Biochemist: What is the target, and where is its site?

Structural biologist: It is a DUF6916 domain-containing protein from unclassified Acidobacteriota, possibly just one domain of it. The site spans several strands and nearby loops. All structures here are predicted, and every effect on binding is judged by computation rather than measured.

Biochemist: The binder is a nanobody, and both chains are numbered sequentially, without an antibody scheme.

The target is MTHAALTENLNTKFVIRYGDADALELELTEISKPTVTRRQEFFSIIFRGPRDRFLPQGTYHMEHDKLGQFDLFLVPVEQDQNSYYYQAVFNRLYPSPPDDAARATEQN

The starting nanobody is DVQLQESGGGLVQAGGSLRLSCAASGSISLFNIHGWWRQAPGKEREFVARILDGEFTRLADSVKGRFTISIDSAENTLALQMNRLKPEDTAVYYCFATGGTAYWGQGTQVTVSS

The two are predicted to dock like this:
């Protein structure tokens, strides 16, 4: 899932499913600017969720009408009287097209 | 691998001020959210303040206008300036930082006497 795709879906609803009947709606409210280096792309997003159900730090299965299904690790980072807020990060390491054969050159 | 250490807690009279600091063992720039939570006796840990990307701050309504959060990149520290303190601000204050997984300090006690 890319920074561009998430940016196009800012302020939209994402759903966490619990079993068959239970669901929790989160709203994508913030996206950080990406930090791009030769070996890494990093950015983070903030979800807003309802104050009456707290999500402890952990991995949650999420669904979005346009983005499909995915697992995200969420960390609680803020609260106010009406909401909890959660961070997810996207950290893509660019594999150098290194000399993998040379690095893995080895004996057995 | 990263350790956070708070300092600056103590006992203060109502109406007074304190400045908390949080030093990191690694570069503070490894995290894009830094902040403070607190826990009073018999209560759940509650949000105080956070700063995103060193720029975008949010404070809890109960401290807005009295507390200020800041980062000193040169000193590799996070700070919380607490003014016009009230007895209700009495708590253990925890520094936290996250860029994926959250890291927490051990906490520093702030006690505001009436």
């Amino acid at each position: 899932m890319t920074h561009a795709a998430l940016t196009e879906n800012l302020n939209t609803k994402f759903v966490i499913r619990y079993g068959d009947a239970d669901a929790l709606e989160l709203e994508l409210t913030e996206i950080s600017k990406p930090t791009v280096t030769r070996r890494q792309e990093f950015f983070s997003i903030i979800f807003r969720g309802p104050r009456d159900r707290f999500l402890p730090q952990g991995t949650y299965h999420m669904e979005h009408d346009k983005l499909g299904q995915f697992d995200l690790f969420l960390v609680p980072v803020e609260q106010d009287q009406n909401s909890y807020y959660y961070q997810a990060v996207f950290n893509r390491l660019y594999p150098s097209p290194p000399d993998d054969a040379a690095r893995a050159t080895e004996q057995n | 691998d990263v350790q956070l250490q708070e300092s600056g807690g103590g006992l203060v009279q109502a109406g007074g001020s304190l400045r908390l600091s949080c030093a990191a063992s690694g570069s503070i720039s490894l995290f894009n959210i830094h902040g403070w939570w607190r826990q009073a006796p018999g209560k759940e840990r509650e949000f105080v303040a956070r700063i995103l990307d060193g720029e975008f701050t949010r404070l809890a309504d109960s401290v807005k206008g009295r507390f200020t959060i800041s980062i000193d990149s040169a000193e590799n520290t996070l700070a919380l300036q607490m003014n016009r303190l009230k007895p209700e601000d009495t708590a253990v204050y925890y520094c936290f930082a996250t860029g994926g997984t959250a890291y927490w300090g051990q906490g520093t006690q702030v006690t505001v006497s009436s």

Does Gly100Leu, in CDR3, leave it binding better or worse?

Structural biologist: Better, by prediction. The starting design has no reliable pose, whereas the new leucine rests against the target's Val89 and Asn91. Glycine has no side chain, so leucine probably supplies a missing hydrophobic anchor. This becomes the parent, the best design so far, on which further swaps are made.

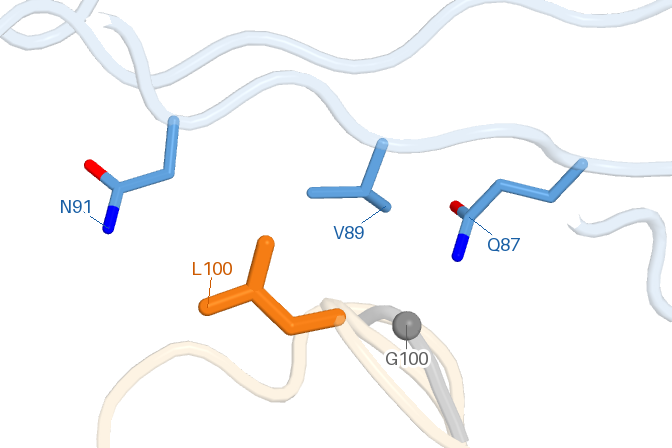
Gly100Leu near the target's Gln87, Val89 and Asn91, with the old residue gray, the new one orange and target residues blue. Each close-up shows one of several predicted models, with close polar atoms joined by dashes; the text goes by what most predictions agree on, which may be fewer bonds.

Biochemist: Is it correct that Asn32Tyr/Phe96Asn/Leu100Phe outperforms the parent?

Structural biologist: No, it is predicted to underperform badly, with no dependable pose. In the parent, CDR1's Asn32 hydrogen-bonds to the target's Ser44 and Gln87, CDR3's Phe96 lies against the target's Val77, and Leu100 provides its anchor. All change together, so no single swap can be blamed.

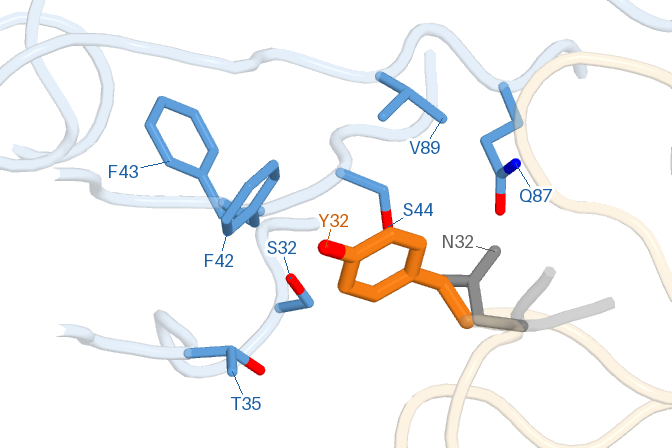
Asn32Tyr near the target's Phe42, Ser44 and Gln87.

Biochemist: Would Arg50Phe/Phe96Ser/Thr101Ile be a stronger or weaker candidate?

Structural biologist: Far weaker, the models suggest, and the pose becomes uncertain. CDR2's Arg50 forms a salt bridge with the target's Glu78, which phenylalanine cannot do. Serine also removes the ring that Phe96 sets against the target's Val77. Either loss could matter, while CDR3's Thr101 only grazes the target's Phe73.

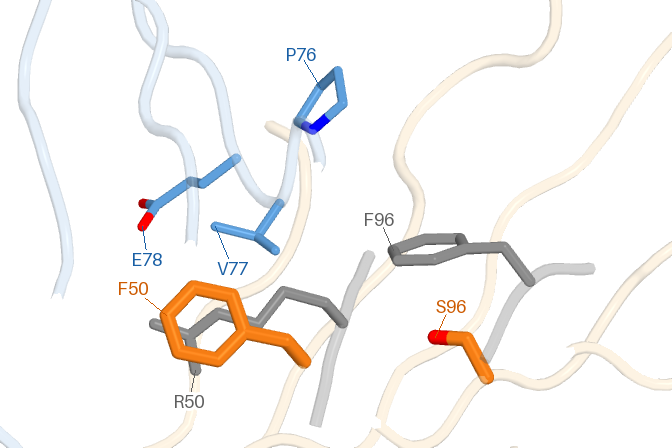
Arg50Phe and Phe96Ser near the target's Pro76, Val77 and Glu78.

Biochemist: Tell me whether Thr101Ile alone binds better or worse than the parent.

Structural biologist: Worse, as modelled. Threonine's light touch on the target's Phe73 gives way to no lasting contact, although the binder's Asn32 picks up the target's Phe42. The added hydrophobic surface apparently finds no partner, but the contacts hardly explain the drop.

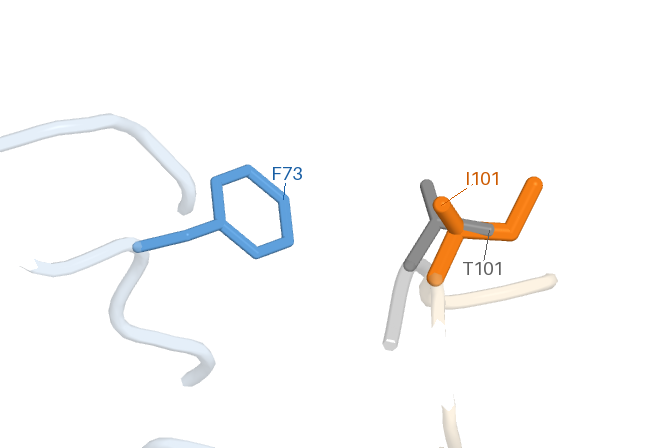
Thr101Ile near the target's Phe73.

Biochemist: Does Thr98Val, in CDR3, outperform the parent?

Structural biologist: No, predicted performance is on par, so the parent stays. Both side chains lean on the target's Val75. They are nearly the same shape, and in this parent the threonine hydroxyl seems dispensable.

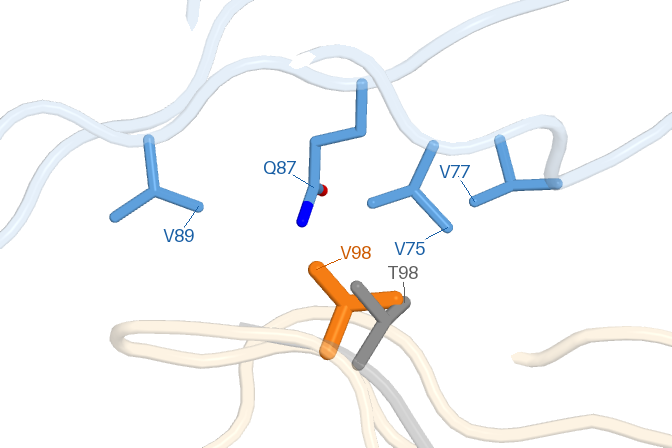
Thr98Val near the target's Val75, Val77, Gln87 and Val89.

Biochemist: Is Leu52Thr/Ala102Tyr a stronger or weaker candidate?

Structural biologist: Stronger, by prediction, and it becomes the parent. In CDR3, Ala102 sits against the target's Phe73 and Val75. Tyrosine keeps Phe73 and reaches the target's Gln57, both packing and hydrogen-bonding there, as suits a ring with a polar tip. In CDR2, Leu52 has no stable contact, while threonine brushes the target's Glu30.

Elsewhere, the binder's Arg50 gains a salt bridge to that Glu30 and contact with Val77, and its Asn32 meets Phe42. Its Thr98 and Leu100 let go of the target's Val75 and Val89, respectively. Tyrosine looks the likelier contributor, but neither swap is tested alone.

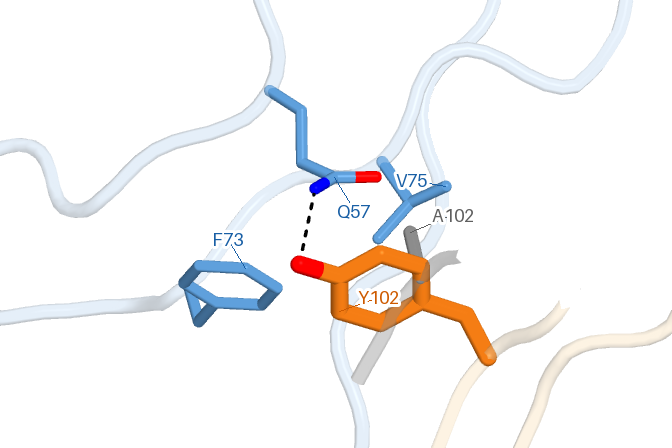
Ala102Tyr near the target's Gln57, Phe73 and Val75.

Biochemist: With Phe56Leu/Leu100Tyr, is binding better or worse?

Structural biologist: Much worse, according to the prediction. Leu100 now nestles against the target's Gln40, Phe42 and Asn91. Tyrosine hydrogen-bonds to Gln40 and Asn91 but leaves Phe42, perhaps a poor trade of hydrophobic contact for polar bonds. In CDR2, Phe56 has no regular partner, and leucine just skims the target's Glu30. The binder's framework Phe47 also loses a backbone hydrogen bond to the target's Gln79, and its Tyr102 shifts from Phe73 to Val75.

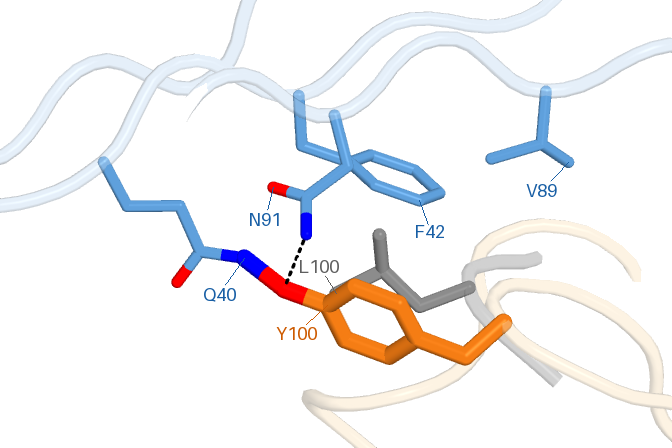
Leu100Tyr near the target's Gln40, Phe42, Val89 and Asn91.

Biochemist: Would you say His34Val/Phe56Leu outperforms the parent?

Structural biologist: No, it falls far short in the models. Neither position holds a steady target contact, before or after. Yet the binder's Leu100 loses the target's Phe42, and its Tyr102 again moves from Phe73 to Val75. His34, in CDR1, may support the binding loops indirectly, though that is only an inference.

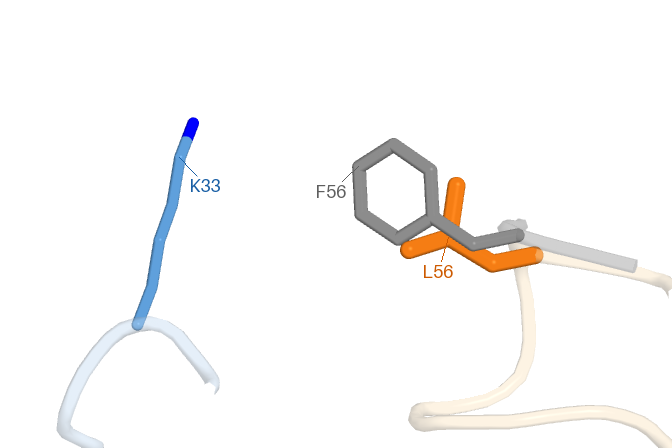
Phe56Leu near the target's Lys33.

Biochemist: Does Ile33Thr, in CDR1, make a stronger or weaker candidate?

Structural biologist: Neither; it is predicted to be equivalent, and the parent stays. Isoleucine rests on the target's Gln87, whereas threonine hydrogen-bonds to it and touches Val77. Meanwhile the binder's Thr98 gives up its hydrogen bond and packing with Gln87, and both it and Tyr102 pick up the target's Val75. The gains and losses plausibly cancel.

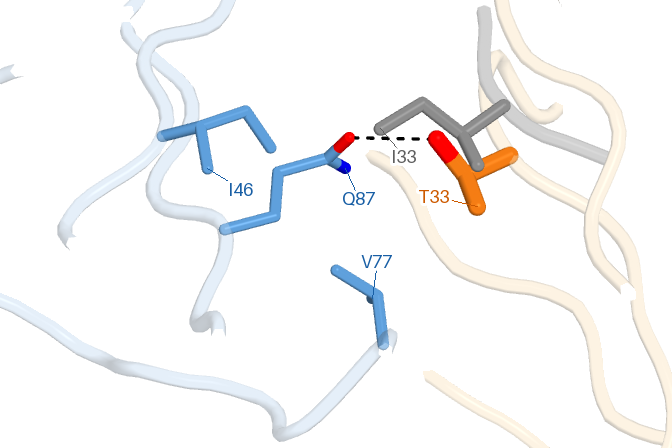
Ile33Thr near the target's Ile46, Val77 and Gln87.

Biochemist: Does Phe96Tyr/Gly99Trp/Tyr102His, all in CDR3, leave binding better or worse?

Structural biologist: Far worse, as computed, with no trustworthy pose. Gly99 lies just within reach of the target's Phe42, Gln87 and Val89, where tryptophan may not fit. But the swaps also add a hydroxyl to the ring resting on the target's Val77 and shorten the side chain reaching its Gln57 and Phe73, so the cause is unresolved.

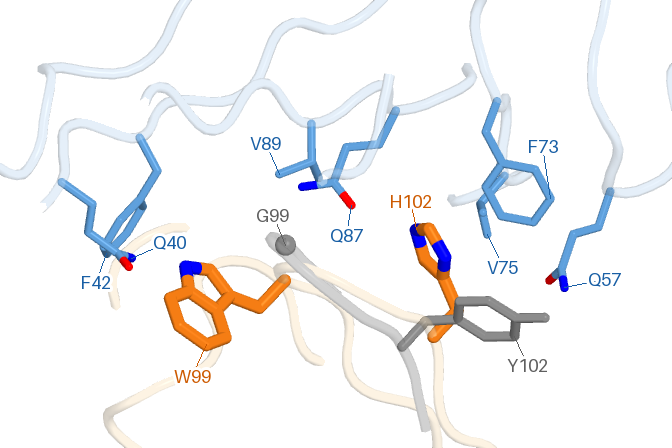
Tyr102His and Gly99Trp near the target's Phe42, Gln57, Phe73, Gln87 and Val89.

Biochemist: Is it correct that Asn32Ser/Arg58Ser/Gly99Pro beats the parent?

Structural biologist: No, it is predicted to do far worse, and no clear pose emerges. Serine may be too short to replace Asn32 against the target's Phe42, Ser44 and Gln87. CDR2's Arg58 lies along the target's Glu78 and forms a salt bridge that serine cannot make. Proline, meanwhile, restricts the CDR3 backbone where glycine leaves it free.

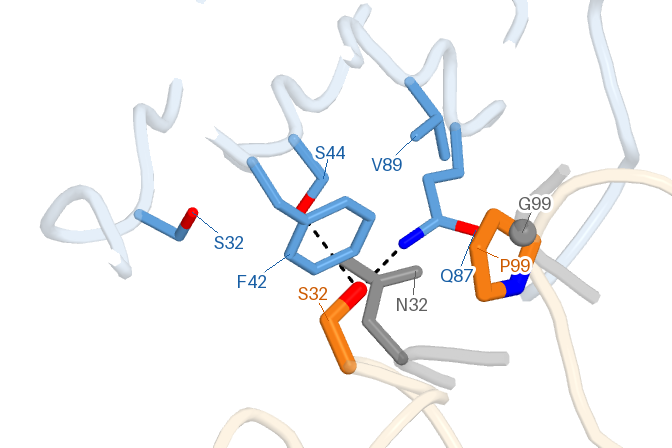
Asn32Ser and Gly99Pro near the target's Phe42, Ser44, Gln87 and Val89.

Biochemist: Would Ser29Gly/Glu55Pro/Gly99Arg be stronger or weaker?

Structural biologist: Much weaker, the prediction says, again without a settled pose. The old residues make only glancing contacts: CDR1's Ser29 with the target's Thr35 and Phe42, CDR2's Glu55 with its Lys33, and Gly99 with its Phe42, Gln87 and Val89. Arginine could crowd that last patch, or the glycine and proline swaps could reshape their loops.

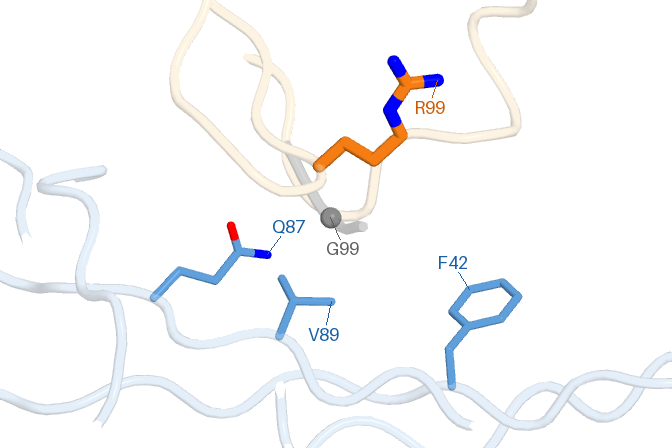
Gly99Arg near the target's Phe42, Gln87 and Val89.

Biochemist: Tell me whether Asp53Asn/Phe56Leu/Thr57Ile, all in CDR2, binds better or worse.

Structural biologist: Better, in the models, and it becomes the parent. Asp53 only skirts the target's Ser32, Lys33 and Thr35, while asparagine hydrogen-bonds to the Lys33 backbone. Its amide can donate such a bond and removes a negative charge near the target's Glu30. Leu56 now settles against that Glu30, and position 57 stays out of steady contact.

The gain comes although the binder's Phe47 loses its backbone bond to the target's Gln79, its Arg50 leaves Val77, and its Thr98 stops packing on Gln87. Phe56Leu also appears in two much poorer variants, so the credit belongs to the combination.

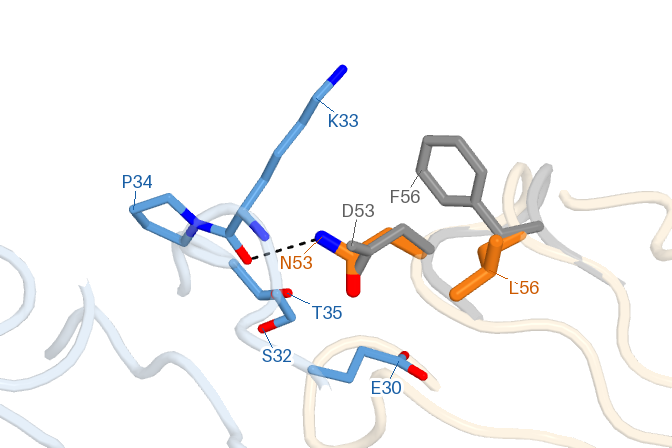
Asp53Asn and Phe56Leu near the target's Glu30, Ser32, Lys33 and Thr35.

Biochemist: Does Glu55Asp/Thr98Val/Gly99Thr outperform this parent?

Structural biologist: No, it is predicted to underperform greatly and lacks a convincing pose. Glu55 now forms a salt bridge with the target's Lys33, which the shorter aspartate might miss. Valine lacks the hydroxyl of Thr98, which hydrogen-bonds to the target's Gln87, and threonine adds bulk where Gly99 sits near that glutamine. Any of these could contribute.

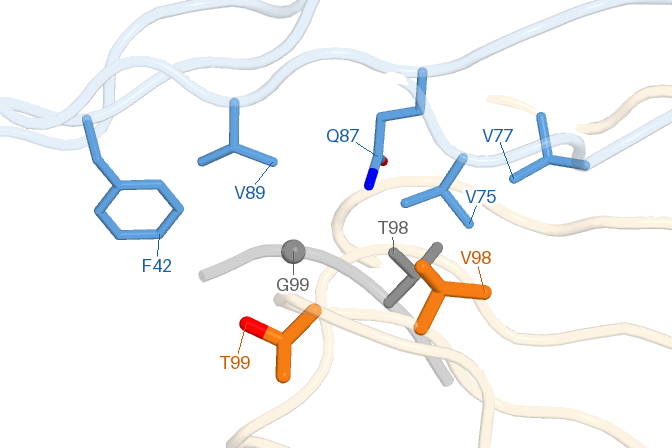
Thr98Val and Gly99Thr near the target's Phe42, Val75, Gln87 and Val89.

Biochemist: Is Asn32Ser/Leu100Tyr the stronger or the weaker candidate?

Structural biologist: Far weaker, by prediction, and it cannot be placed with confidence. In the parent, Asn32 hydrogen-bonds to the target's Ser32, Ser44 and Gln87 and touches Phe42, while Leu100 covers the target's Gln40, Phe42 and Asn91. The pair probably disturbs the Phe42 patch from both sides.

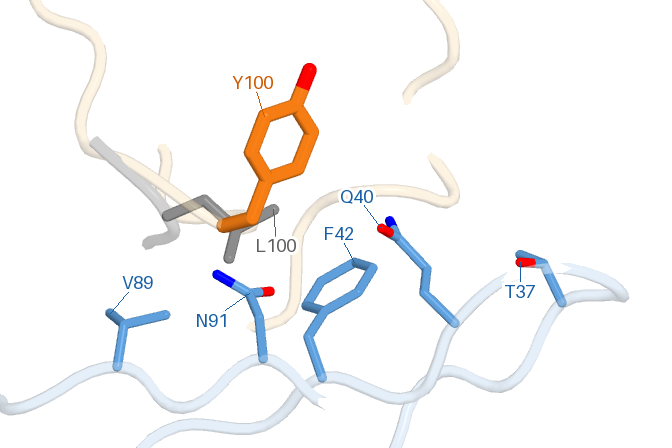
Leu100Tyr near the target's Gln40, Phe42 and Asn91.

Biochemist: Does Ile33Thr/Thr98Val leave binding better or worse?

Structural biologist: Much worse, as modelled, although each swap alone is neutral on an earlier parent. Ile33 contacts the target's Val77 and Gln87; threonine keeps Val77 and hydrogen-bonds to Gln87. Val98 lies against the target's Val75 and Gln87 and bonds to the latter through the backbone.

However, the binder's Asn32 loses its hydrogen bonds to the target's Ser32, Ser44 and Gln87. That probably outweighs the new packing of binder Asn32, Arg50 and Leu100 against target Ser44, Val77 and Val89, respectively. Swaps that are harmless separately need not be harmless together on a different parent.

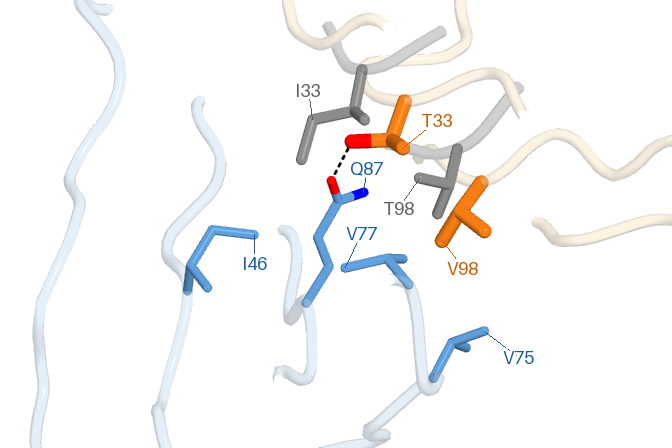
Thr98Val and Ile33Thr near the target's Ile46, Val75, Val77 and Gln87.

Biochemist: Which design is best overall?

Structural biologist: The one carrying Leu52Thr/Asp53Asn/Phe56Leu/Thr57Ile/Gly100Leu/Ala102Tyr. It has a confident modelled interface and is predicted to bind far better than the start.

Its sequence is DVQLQESGGGLVQAGGSLRLSCAASGSISLFNIHGWWRQAPGKEREFVARITNGELIRLADSVKGRFTISIDSAENTLALQMNRLKPEDTAVYYCFATGLTYYWGQGTQVTVSS

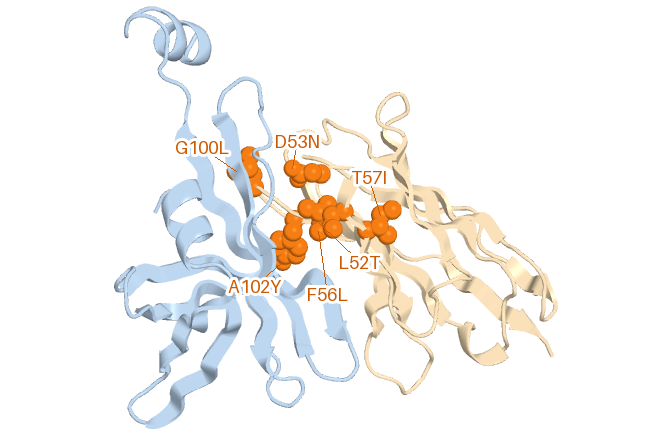
The final complex, with the target pale blue, the binder pale orange and side chains that differ from the start as orange spheres.

Biochemist: So what does this target want from a binder?

Structural biologist: The predictions favor hydrophobic cover with polar partners around it. Leucine at binder position 100, the only gain from a single swap, covers the target's Gln40, Phe42 and Asn91. The binder's Ile33, Phe96 and framework Trp37 and Phe47 gather around the target's Val77.

For hydrogen bonds, they favor binder Asn32 and Thr98 at the target's Gln87, Tyr102 at its Gln57, and Asn53 at its Lys33 backbone. Charges are complementary: binder Arg50 and Arg58 meet the target's Glu78, with Arg50 also reaching Glu30 alongside Leu56. Binder Glu55 pairs with the target's Lys33, and framework Glu44 with its Arg51.

They argue against isoleucine at binder position 101. More tentatively, since these swaps only come in combinations, they disfavor aromatics at 100, replacing Gly99, Asn32, His34 or Phe96, and removing the arginines that face the target's glutamates.